# Fitting a minibinder to a cytidine deaminase

A tryptophan sits at one edge of the binding site on this cytidine deaminase from the Parcubacteria group. Beyond it runs a methionine-rich helix, flanked by a strand with backbone groups available for hydrogen bonding. The binder is a 63-residue minibinder with three helices.

Target sequence: MKTVKGKQIRPSWEEMGMEMAELMAKRSVCLHYQVGASFWRGNKPLVSGYNGPPRRIVHCSEVGCAKETGDNGGKCRGAHAEMNAIVNAALHGISIGGATVYCSYRPCLECSKHLINAEVVRFVYKYDYDKELEATEMLKAAGIELLKYSDFLKALGKGVIK

Starting binder sequence: SDLPPYEQFLKMTKELKKAKGMDEFNAILAEMTKLLDGMPEGEDRDAMKQMLMSMKRSLGIIN

Structure prediction before any mutation:
Amino acid sequence: MKTVKGKQIRPSWEEMGMEMAELMAKRSVCLHYQVGASFWRGNKPLVSGYNGPPRRIVHCSEVGCAKETGDNGGKCRGAHAEMNAIVNAALHGISIGGATVYCSYRPCLECSKHLINAEVVRFVYKYDYDKELEATEMLKAAGIELLKYSDFLKALGKGVIK
Amino acid sequence: SDLPPYEQFLKMTKELKKAKGMDEFNAILAEMTKLLDGMPEGEDRDAMKQMLMSMKRSLGIIN
């Protein structure tokens, strides 16, 4: 590997948070959206998740999307990355209160309700895919910061958030 | 490898992004675990180990 100055730039823990979310997204078997999430408290990773069918349920990559094939009553088999991470926290006895969440996509309204009750404090997303204003409004009303990743990095570089 | 362990870890995260299947992904993850087990204790090693532990738990590989 070549470097510009012969030295590799070390990513911040915040950059590692999003990298981890994107790595988890690579495990998704969804044919349409590959979503990953990682939960961190400061520089300490807590839990992660990705979207997809529950364990022991057939993979969409192998049999097609249920919304297109009509299987599963025409309904998506997958659970959301955020909710799978919360469930993993419960499964493994890991506290997630006060966490910053890094996710490849914005949270939907349903996940936002659970994130609020989990007492996360910040959600950082990389890509937009919907316009769920109700989710944004609910998170704001609950005092949870919702930031696009590029804006988050700029704010960190300027020292306006921690 | 000749790289310092932290830089080896970063290189392997890029390899994870390029993995073409679940078997390759899991193999790289196992090698990253071995790398971290050989590192001296420290804040960086602990954080990287917790990253891998978190991923493994999500994948159902460990409890």
């Amino acid at each position: 590997m070549k470097t510009v100055k012969g030295k590799q730039i070390r990513p911040s823990w915040e950059e590692m948070g999003m990298e981890m979310a994107e790595l988890m997204a690579k495990r998704s078997v969804c044919l349409h959206y590959q979503v990953g999430a990682s939960f961190w408290r400061g520089n300490k990773p807590l839990v992660s998740g990705y979207n997809g069918p529950p364990r022991r349920i057939v993979h969409c990559s192998e049999v097609g999307c249920a919304k297109e094939t009509g299987d599963n009553g025409g309904k998506c088999r997958g659970a959301h990355a955020e909710m799978n991470a919360i469930v993993n926290a419960a499964l493994h006895g890991i506290s997630i209160g006060g966490a910053t969440v890094y996710c490849s996509y914005r949270p939907c309204l349903e996940c936002s309700k659970h994130l609020i009750n989990a007492e996360v404090v910040r959600f950082v997303y990389k890509y937009d895919y919907d316009k769920e204003l109700e989710a944004t409004e609910m998170l704001k009303a609950a005092g949870i910061e919702l930031l696009k990743y590029s804006d988050f990095l700029k704010a960190l570089g300027k020292g306006v958030i921690k | 490898s000749d790289l310092p362990p932290y830089e080896q870890f970063l290189k392997m995260t890029k390899e994870l992004k390029k993995a073409k299947g679940m078997d390759e992904f899991n193999a790289i993850l196992a090698e990253m675990t071995k790398l971290l087990d050989g590192m001296p204790e420290g804040e960086d090693r602990d954080a990287m180990k917790q990253m891998l532990m978190s991923m493994k738990r999500s994948l159902g590989i460990i409890n």

All structures and binding outcomes here are computed predictions of interface quality, with no experiment behind them. Each design is made from the running best and ranked against it. Spelled-out residues and bare position numbers refer to the binder, while three-letter names refer to the target unless stated otherwise.

## Helix 3 and the tail

Serine 58, on helix 3, hydrogen-bonds to the target's Ser48 and Asn88. Does swapping serine 58 to threonine improve predicted recognition? No, recognition is about the same, and serine stays. Threonine keeps the bonds to Ser48 and adds packing against Met24, Ser48, Gly49 and Tyr50, but loses the bond to Asn88. Gain and loss may cancel.

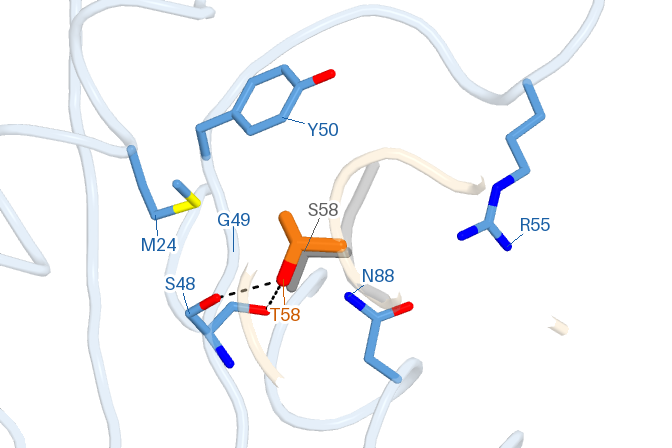
Serine 58 to threonine beside Met24, Ser48, Tyr50 and Asn88, with the old side chain gray, the new one orange and target residues blue. Here and below, any dashes link polar atoms that lie close in one sampled model; some don't hold up in repeat predictions, and the text doesn't count them.

Alanine 47 rests on Trp13, while arginine 57 lies against His92 and Ile94 and bonds to Arg55 through its backbone. After swapping alanine 47 to glycine and arginine 57 to histidine, does the binder bind more or less avidly? Less avidly, the prediction suggests, and it can no longer be placed reliably on the target. Glycine may loosen the helix, or histidine may lack the reach, but the effects cannot be separated.

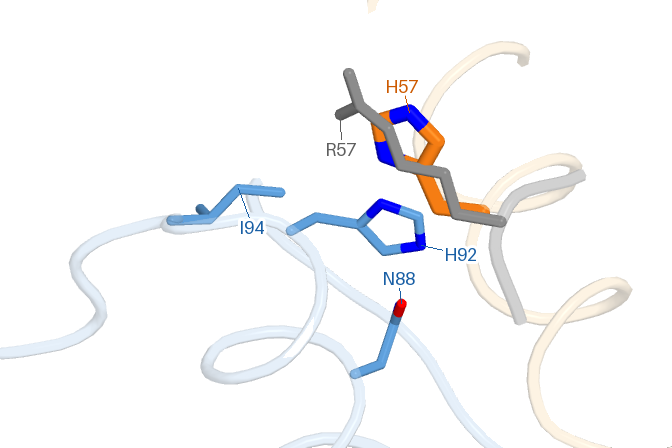
Arginine 57 to histidine, with the target's Asn88, His92 and Ile94.

Isoleucine 61, in the tail after helix 3, makes no lasting contact with the target. What is the expected outcome of swapping isoleucine 61 to leucine? Probably unchanged binding, so the running best stands. Leucine also finds no steady partner, which fits a neutral result.

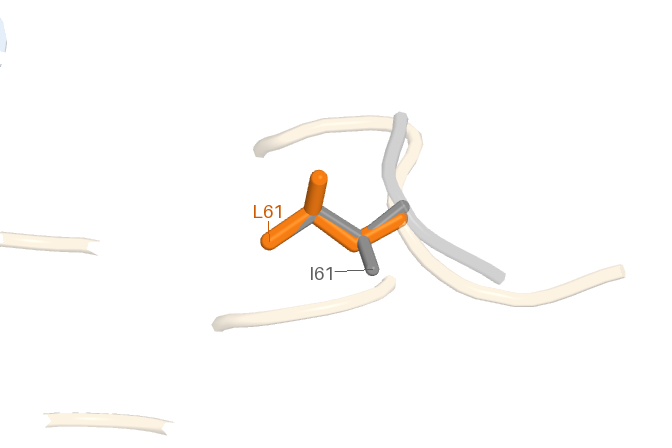
Isoleucine 61 to leucine, with no target residue close enough to draw.

Methionine 51 nestles among Met16, Met20, Trp40 and Pro45. Consider methionine 51 to leucine: does it raise, lower or preserve binding? It lowers predicted binding and leaves the binder's placement uncertain. Both side chains are hydrophobic, so shape probably matters: shorter, branched leucine may not reach where flexible methionine can.

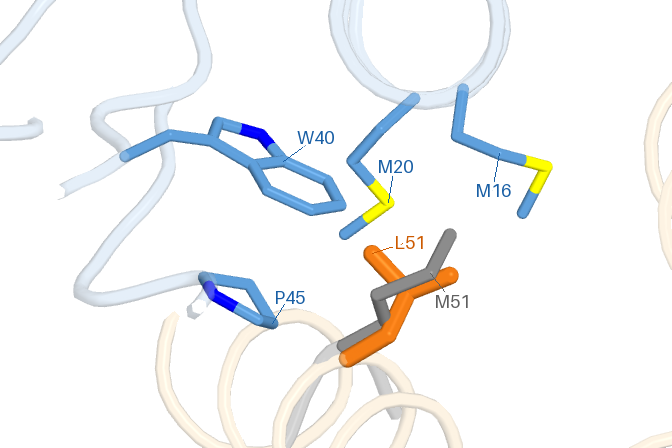
Methionine 51 to leucine among the target's Met16, Met20, Trp40 and Pro45.

## Along the target's helix

Lysine 17, on helix 1, forms salt bridges with Glu19 and Glu22, leans on Leu23 and bonds through its backbone to Lys26. Does swapping lysine 17 to valine improve recognition? No, predicted recognition worsens, and no dependable bound arrangement emerges. Short, uncharged valine cannot pair with the glutamates, which is the likely cost.

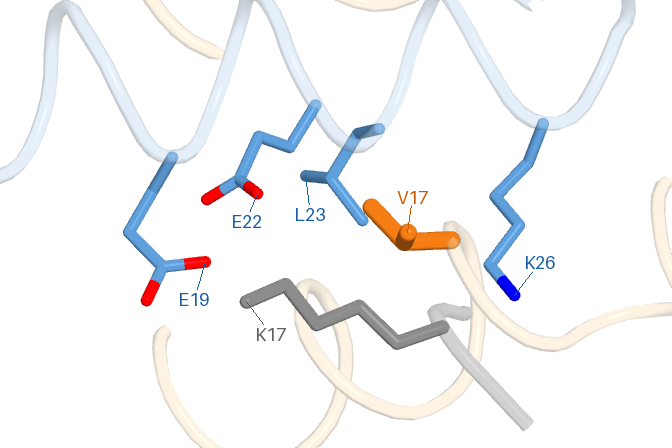
Lysine 17 to valine, laid onto the earlier design's pose beside Glu19, Glu22, Leu23 and Lys26.

Leucine 16 touches Leu23, and methionine 55 covers Met20, Leu23 and Met24. After swapping leucine 16 to glutamate and methionine 55 to glutamine, is binding more or less avid? Far less avid, according to the prediction, which cannot settle on a position for the binder. Either swap could be responsible, since each brings a water-loving group to a hydrophobic patch.

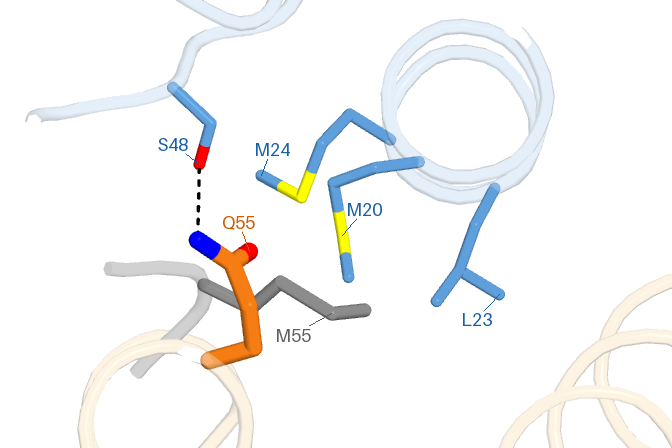
Methionine 55 to glutamine, with the target's Met20, Leu23, Met24 and Ser48.

## Around the target's tryptophan

Alanine 47 offers Trp13 only a methyl group. What is the expected outcome of swapping alanine 47 to serine? Probably improved binding, and this design becomes the running best. Serine still touches Trp13 and adds a hydrogen bond to the backbone of Asn43, while the binder's Asp44 also settles against Trp13. The hydroxyl seems small enough to supply a bond without crowding the ring.

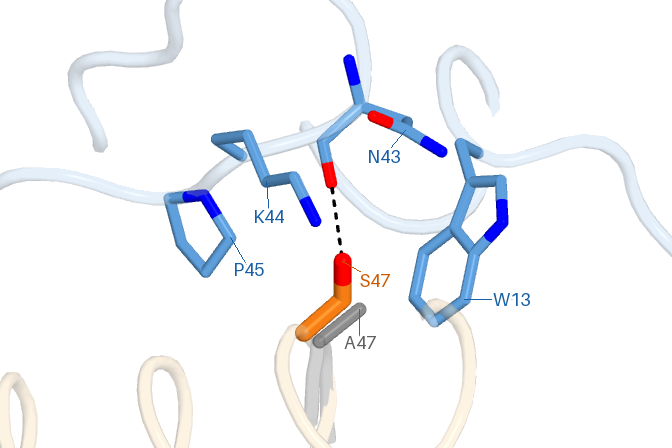
Alanine 47 to serine near the target's Trp13, Asn43, Lys44 and Pro45.

Leucine 16 rests on Leu23, and glutamate 43 only grazes Asn43. Consider leucine 16 to tyrosine together with glutamate 43 to tyrosine: does binding rise, fall or hold? Predicted binding falls sharply. There is no trustworthy complex to inspect, so although a bulky ring may fit poorly at either position, the cause is unresolved.

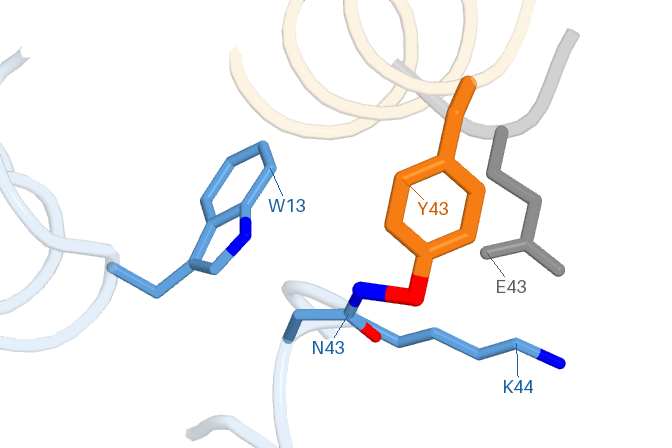
Glutamate 43 to tyrosine near the target's Trp13, Asn43 and Lys44.

Tyrosine 6 lies on Arg10 and Pro11 and bonds to the Pro11 backbone, while serine 58 now only brushes Ser48 and its surroundings. Does swapping tyrosine 6 to phenylalanine and serine 58 to aspartate improve recognition? Yes, predicted recognition improves greatly, and both swaps carry forward.

Phenylalanine spreads over Pro11, Ser12, Trp13 and Met16, and aspartate hydrogen-bonds to the side chain and backbone of Ser48. Helix 1 gains further packing, although the binder's Asp44 loses its salt bridge to Arg10 and its Ser54 loosens from the strand. Shedding the hydroxyl may let the ring find a more hydrophobic seat, but neither swap can claim the gain alone.

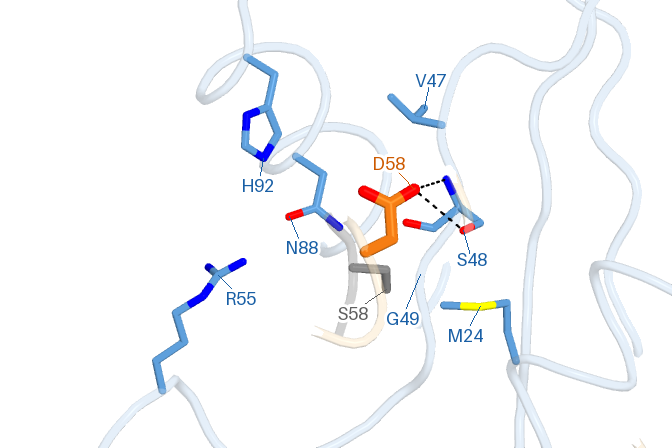
Serine 58 to aspartate, with target residues including Met24, Ser48 and Asn88.

## The target's strand and the binder's far end

Methionine 51 occupies the patch around Met20 and Trp40, and aspartate 58 bonds to Ser48. After swapping methionine 51 to alanine and aspartate 58 to glutamate, does the binder hold more or less avidly? Less avidly, in the prediction. Alanine reaches only Pro45, and glutamate trades the Ser48 bonds for one to Asn88. A gap at position 51 would agree with the leucine result, though the longer acid may also contribute.

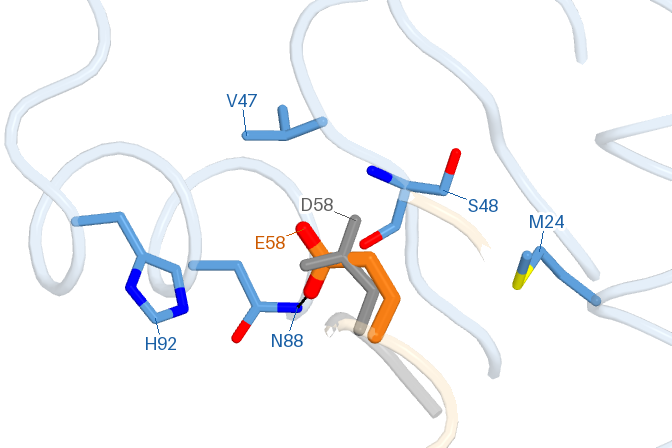
Aspartate 58 to glutamate near the target's Met24, Val47, Ser48, Asn88 and His92.

Arginine 57 now bonds to the backbone of Leu46 and lies against His92. What should we expect from swapping arginine 57 to tyrosine? Probably much diminished binding. In the model, tyrosine merely skims His92 and the backbone bond disappears. The position seems to need a long, flexible hydrogen-bond donor, which also fits the earlier design containing histidine.

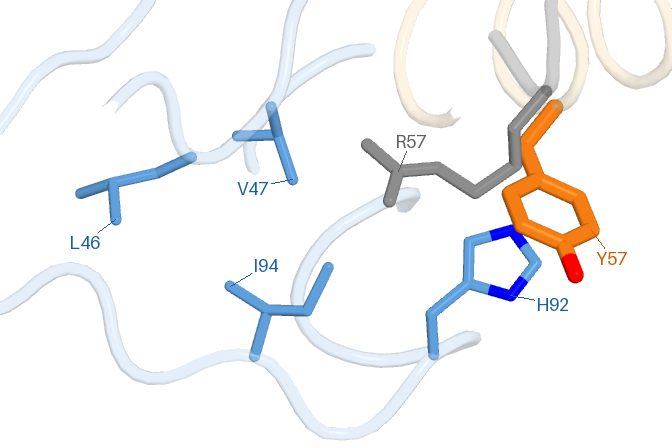
Arginine 57 to tyrosine beside the target's Leu46, Val47, His92 and Ile94.

Isoleucine 61 still has no steady partner. Consider isoleucine 61 to leucine on the present running best: does it raise, lower or preserve binding? It raises predicted binding, and the swap is kept. Leucine makes no lasting contact either, although the binder's distant Asp44 gains a hydrogen bond to Trp13. The local contacts do not explain why a previously neutral swap now helps, so the effect may be indirect and depend on the intervening swaps.

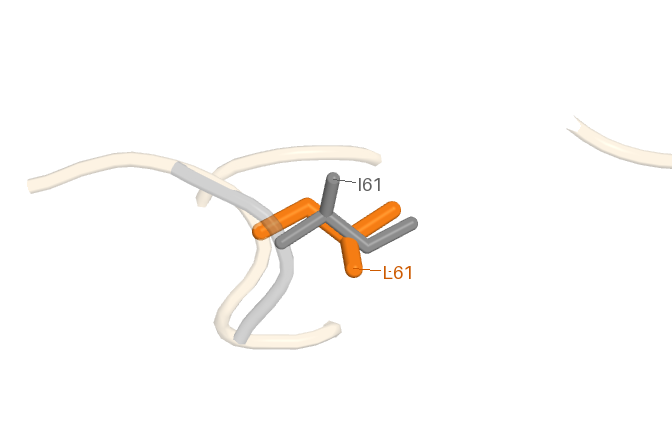
Isoleucine 61 to leucine, with no target residue within drawing distance.

Serine 54 has only glancing contact with Met20 and the strand, while aspartate 58 bonds to Ser48. Does swapping serine 54 to isoleucine and aspartate 58 to threonine improve recognition? Yes, computed recognition improves, giving a new running best.

Isoleucine fits against Met20, Pro45, Leu46 and Val47. Threonine keeps a bond to Ser48 and touches Met24 and Tyr50, and the binder's Met55 also reaches Met24. The added hydrophobic packing plausibly outweighs the lost bond between the binder's Arg57 and the target's Leu46, though the credit cannot be divided between the swaps.

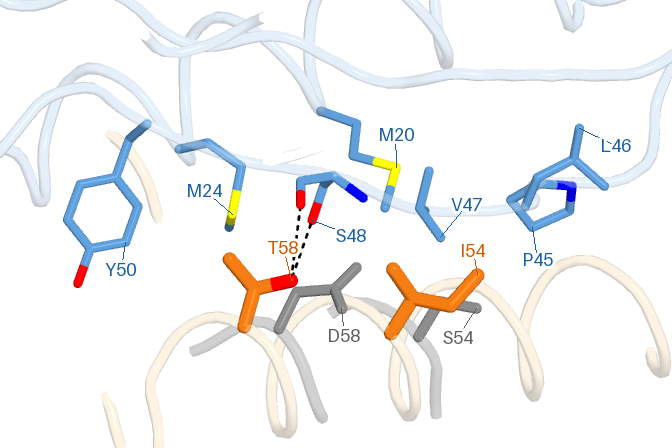
Serine 54 to isoleucine and aspartate 58 to threonine, with Met20, Met24, Pro45 through Ser48, and Tyr50.

## The two ends of the target's helix

Leucine 16 still sits against Leu23. After swapping leucine 16 to phenylalanine, does the binder bind more or less avidly? Far less avidly, the model indicates. The ring touches both Leu23 and Arg27, but contacts change along helix 1, where positions 6, 7 and 10 lose Ser12, Pro11 and Glu15 respectively. Extra bulk may disturb how the helix sits, as it may in the earlier design with tyrosine here.

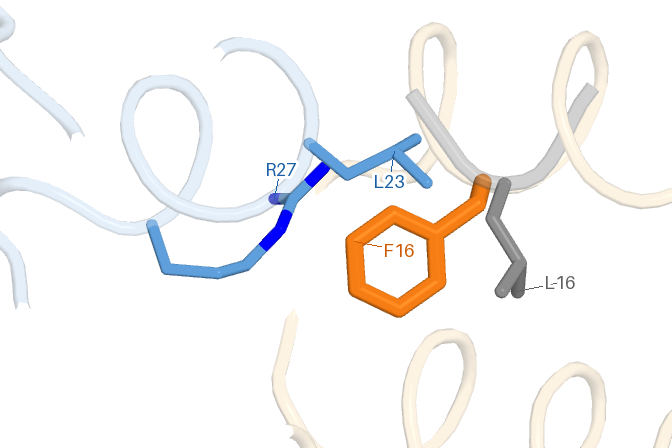
Leucine 16 to phenylalanine beside the target's Leu23 and Arg27.

Phenylalanine 6 covers Pro11, Ser12, Trp13 and Met16, and glutamine 50 rests on Pro45. What is the expected outcome of swapping phenylalanine 6 to isoleucine and glutamine 50 to leucine? Probably unchanged binding, so neither is kept. Isoleucine retains only Ser12 and Trp13, leucine stays on Pro45, and the binder's Glu7 exchanges its Pro11 contact for a salt bridge with Arg10. These changes may offset one another.

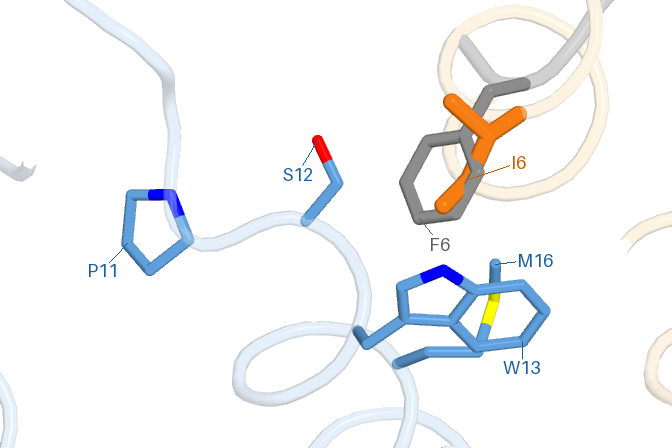
Phenylalanine 6 to isoleucine, with the target's Pro11, Ser12, Trp13 and Met16.

Aspartate 44 touches and hydrogen-bonds to Trp13, while leucine 59 lies against Met24 and Arg27. Consider aspartate 44 to valine with leucine 59 to arginine: is binding raised, lowered or preserved? Predicted binding is lowered a great deal. The binder shifts on the target, and its Phe6 leaves Ser12, Trp13 and Met16. Valine cannot hydrogen-bond to Trp13, and arginine gives up leucine's packing for a bond from its backbone to Tyr50. A positive charge near Arg27 may be unwelcome, but either swap could contribute.

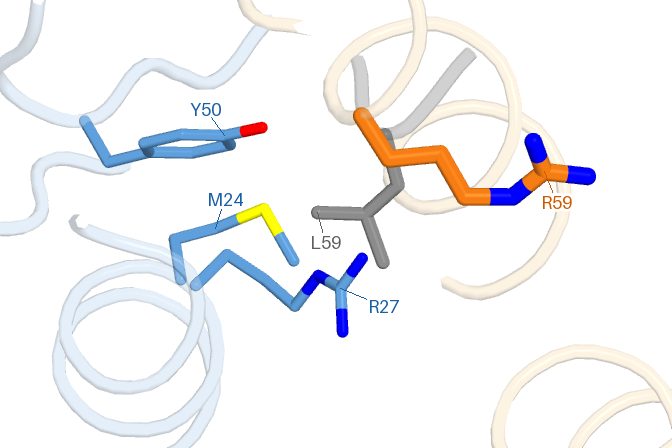
Leucine 59 to arginine near the target's Met24, Arg27 and Tyr50.

Phenylalanine 6 spans the patch from Pro11 to Met16, and phenylalanine 25, on helix 2, just reaches Leu23 and Arg27. Does swapping phenylalanine 6 to tyrosine and phenylalanine 25 to leucine improve recognition? No, predicted recognition worsens. Tyrosine picks up Arg10 but leaves Ser12 and Trp13, leucine has no steady contact, and the binder's Lys17 loses its salt bridge to Glu22. The hydroxyl may draw the ring away from the tryptophan, though the smaller residue at position 25 could matter too.

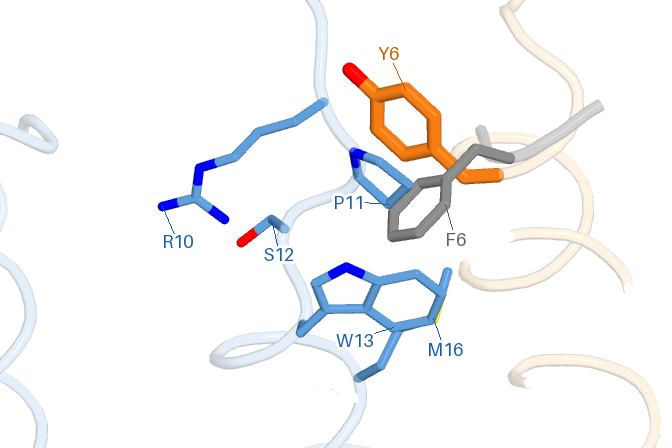
Phenylalanine 6 to tyrosine, with the target's Arg10, Pro11, Ser12, Trp13 and Met16.

## The whole interface

The best design overall carries tyrosine 6 to phenylalanine, alanine 47 to serine, serine 54 to isoleucine, serine 58 to threonine and isoleucine 61 to leucine. It is predicted to bind far better than the start, with a confidently modelled interface.

Final binder sequence: SDLPPFEQFLKMTKELKKAKGMDEFNAILAEMTKLLDGMPEGEDRDSMKQMLMIMKRTLGLIN

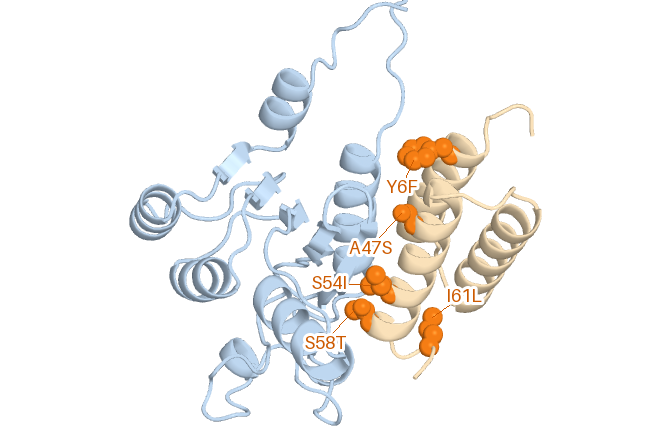
The final complex, with the target pale blue, the binder pale orange and side chains that differ from the start as orange spheres.

The predictions favor a hydrophobic center on helix 3: flexible methionine at 51 against Met16, Met20 and Trp40, with isoleucine at 54, methionine at 55 and leucine at 59 extending the cover toward Met24. On helix 1, they favor leucine at 16 against Leu23, a positive lysine at 17 for Glu19 and Glu22, and a nonpolar side chain such as phenylalanine at 6 beside Trp13.

Around that center, they favor aspartate at 44 for Trp13, a small hydroxyl at 47 for the Asn43 backbone, arginine at 57 beside His92, and a short hydrogen-bonding residue at 58 for Ser48. Leucine at 61 helps in only one of the two backgrounds tried.

The clearest predicted losses to avoid, each seen in isolation, come from an aromatic ring at 16 or 57, leucine at 51 and valine at 17. Paired swaps also argue, less directly, against polar or charged side chains at 16, 55 and 59.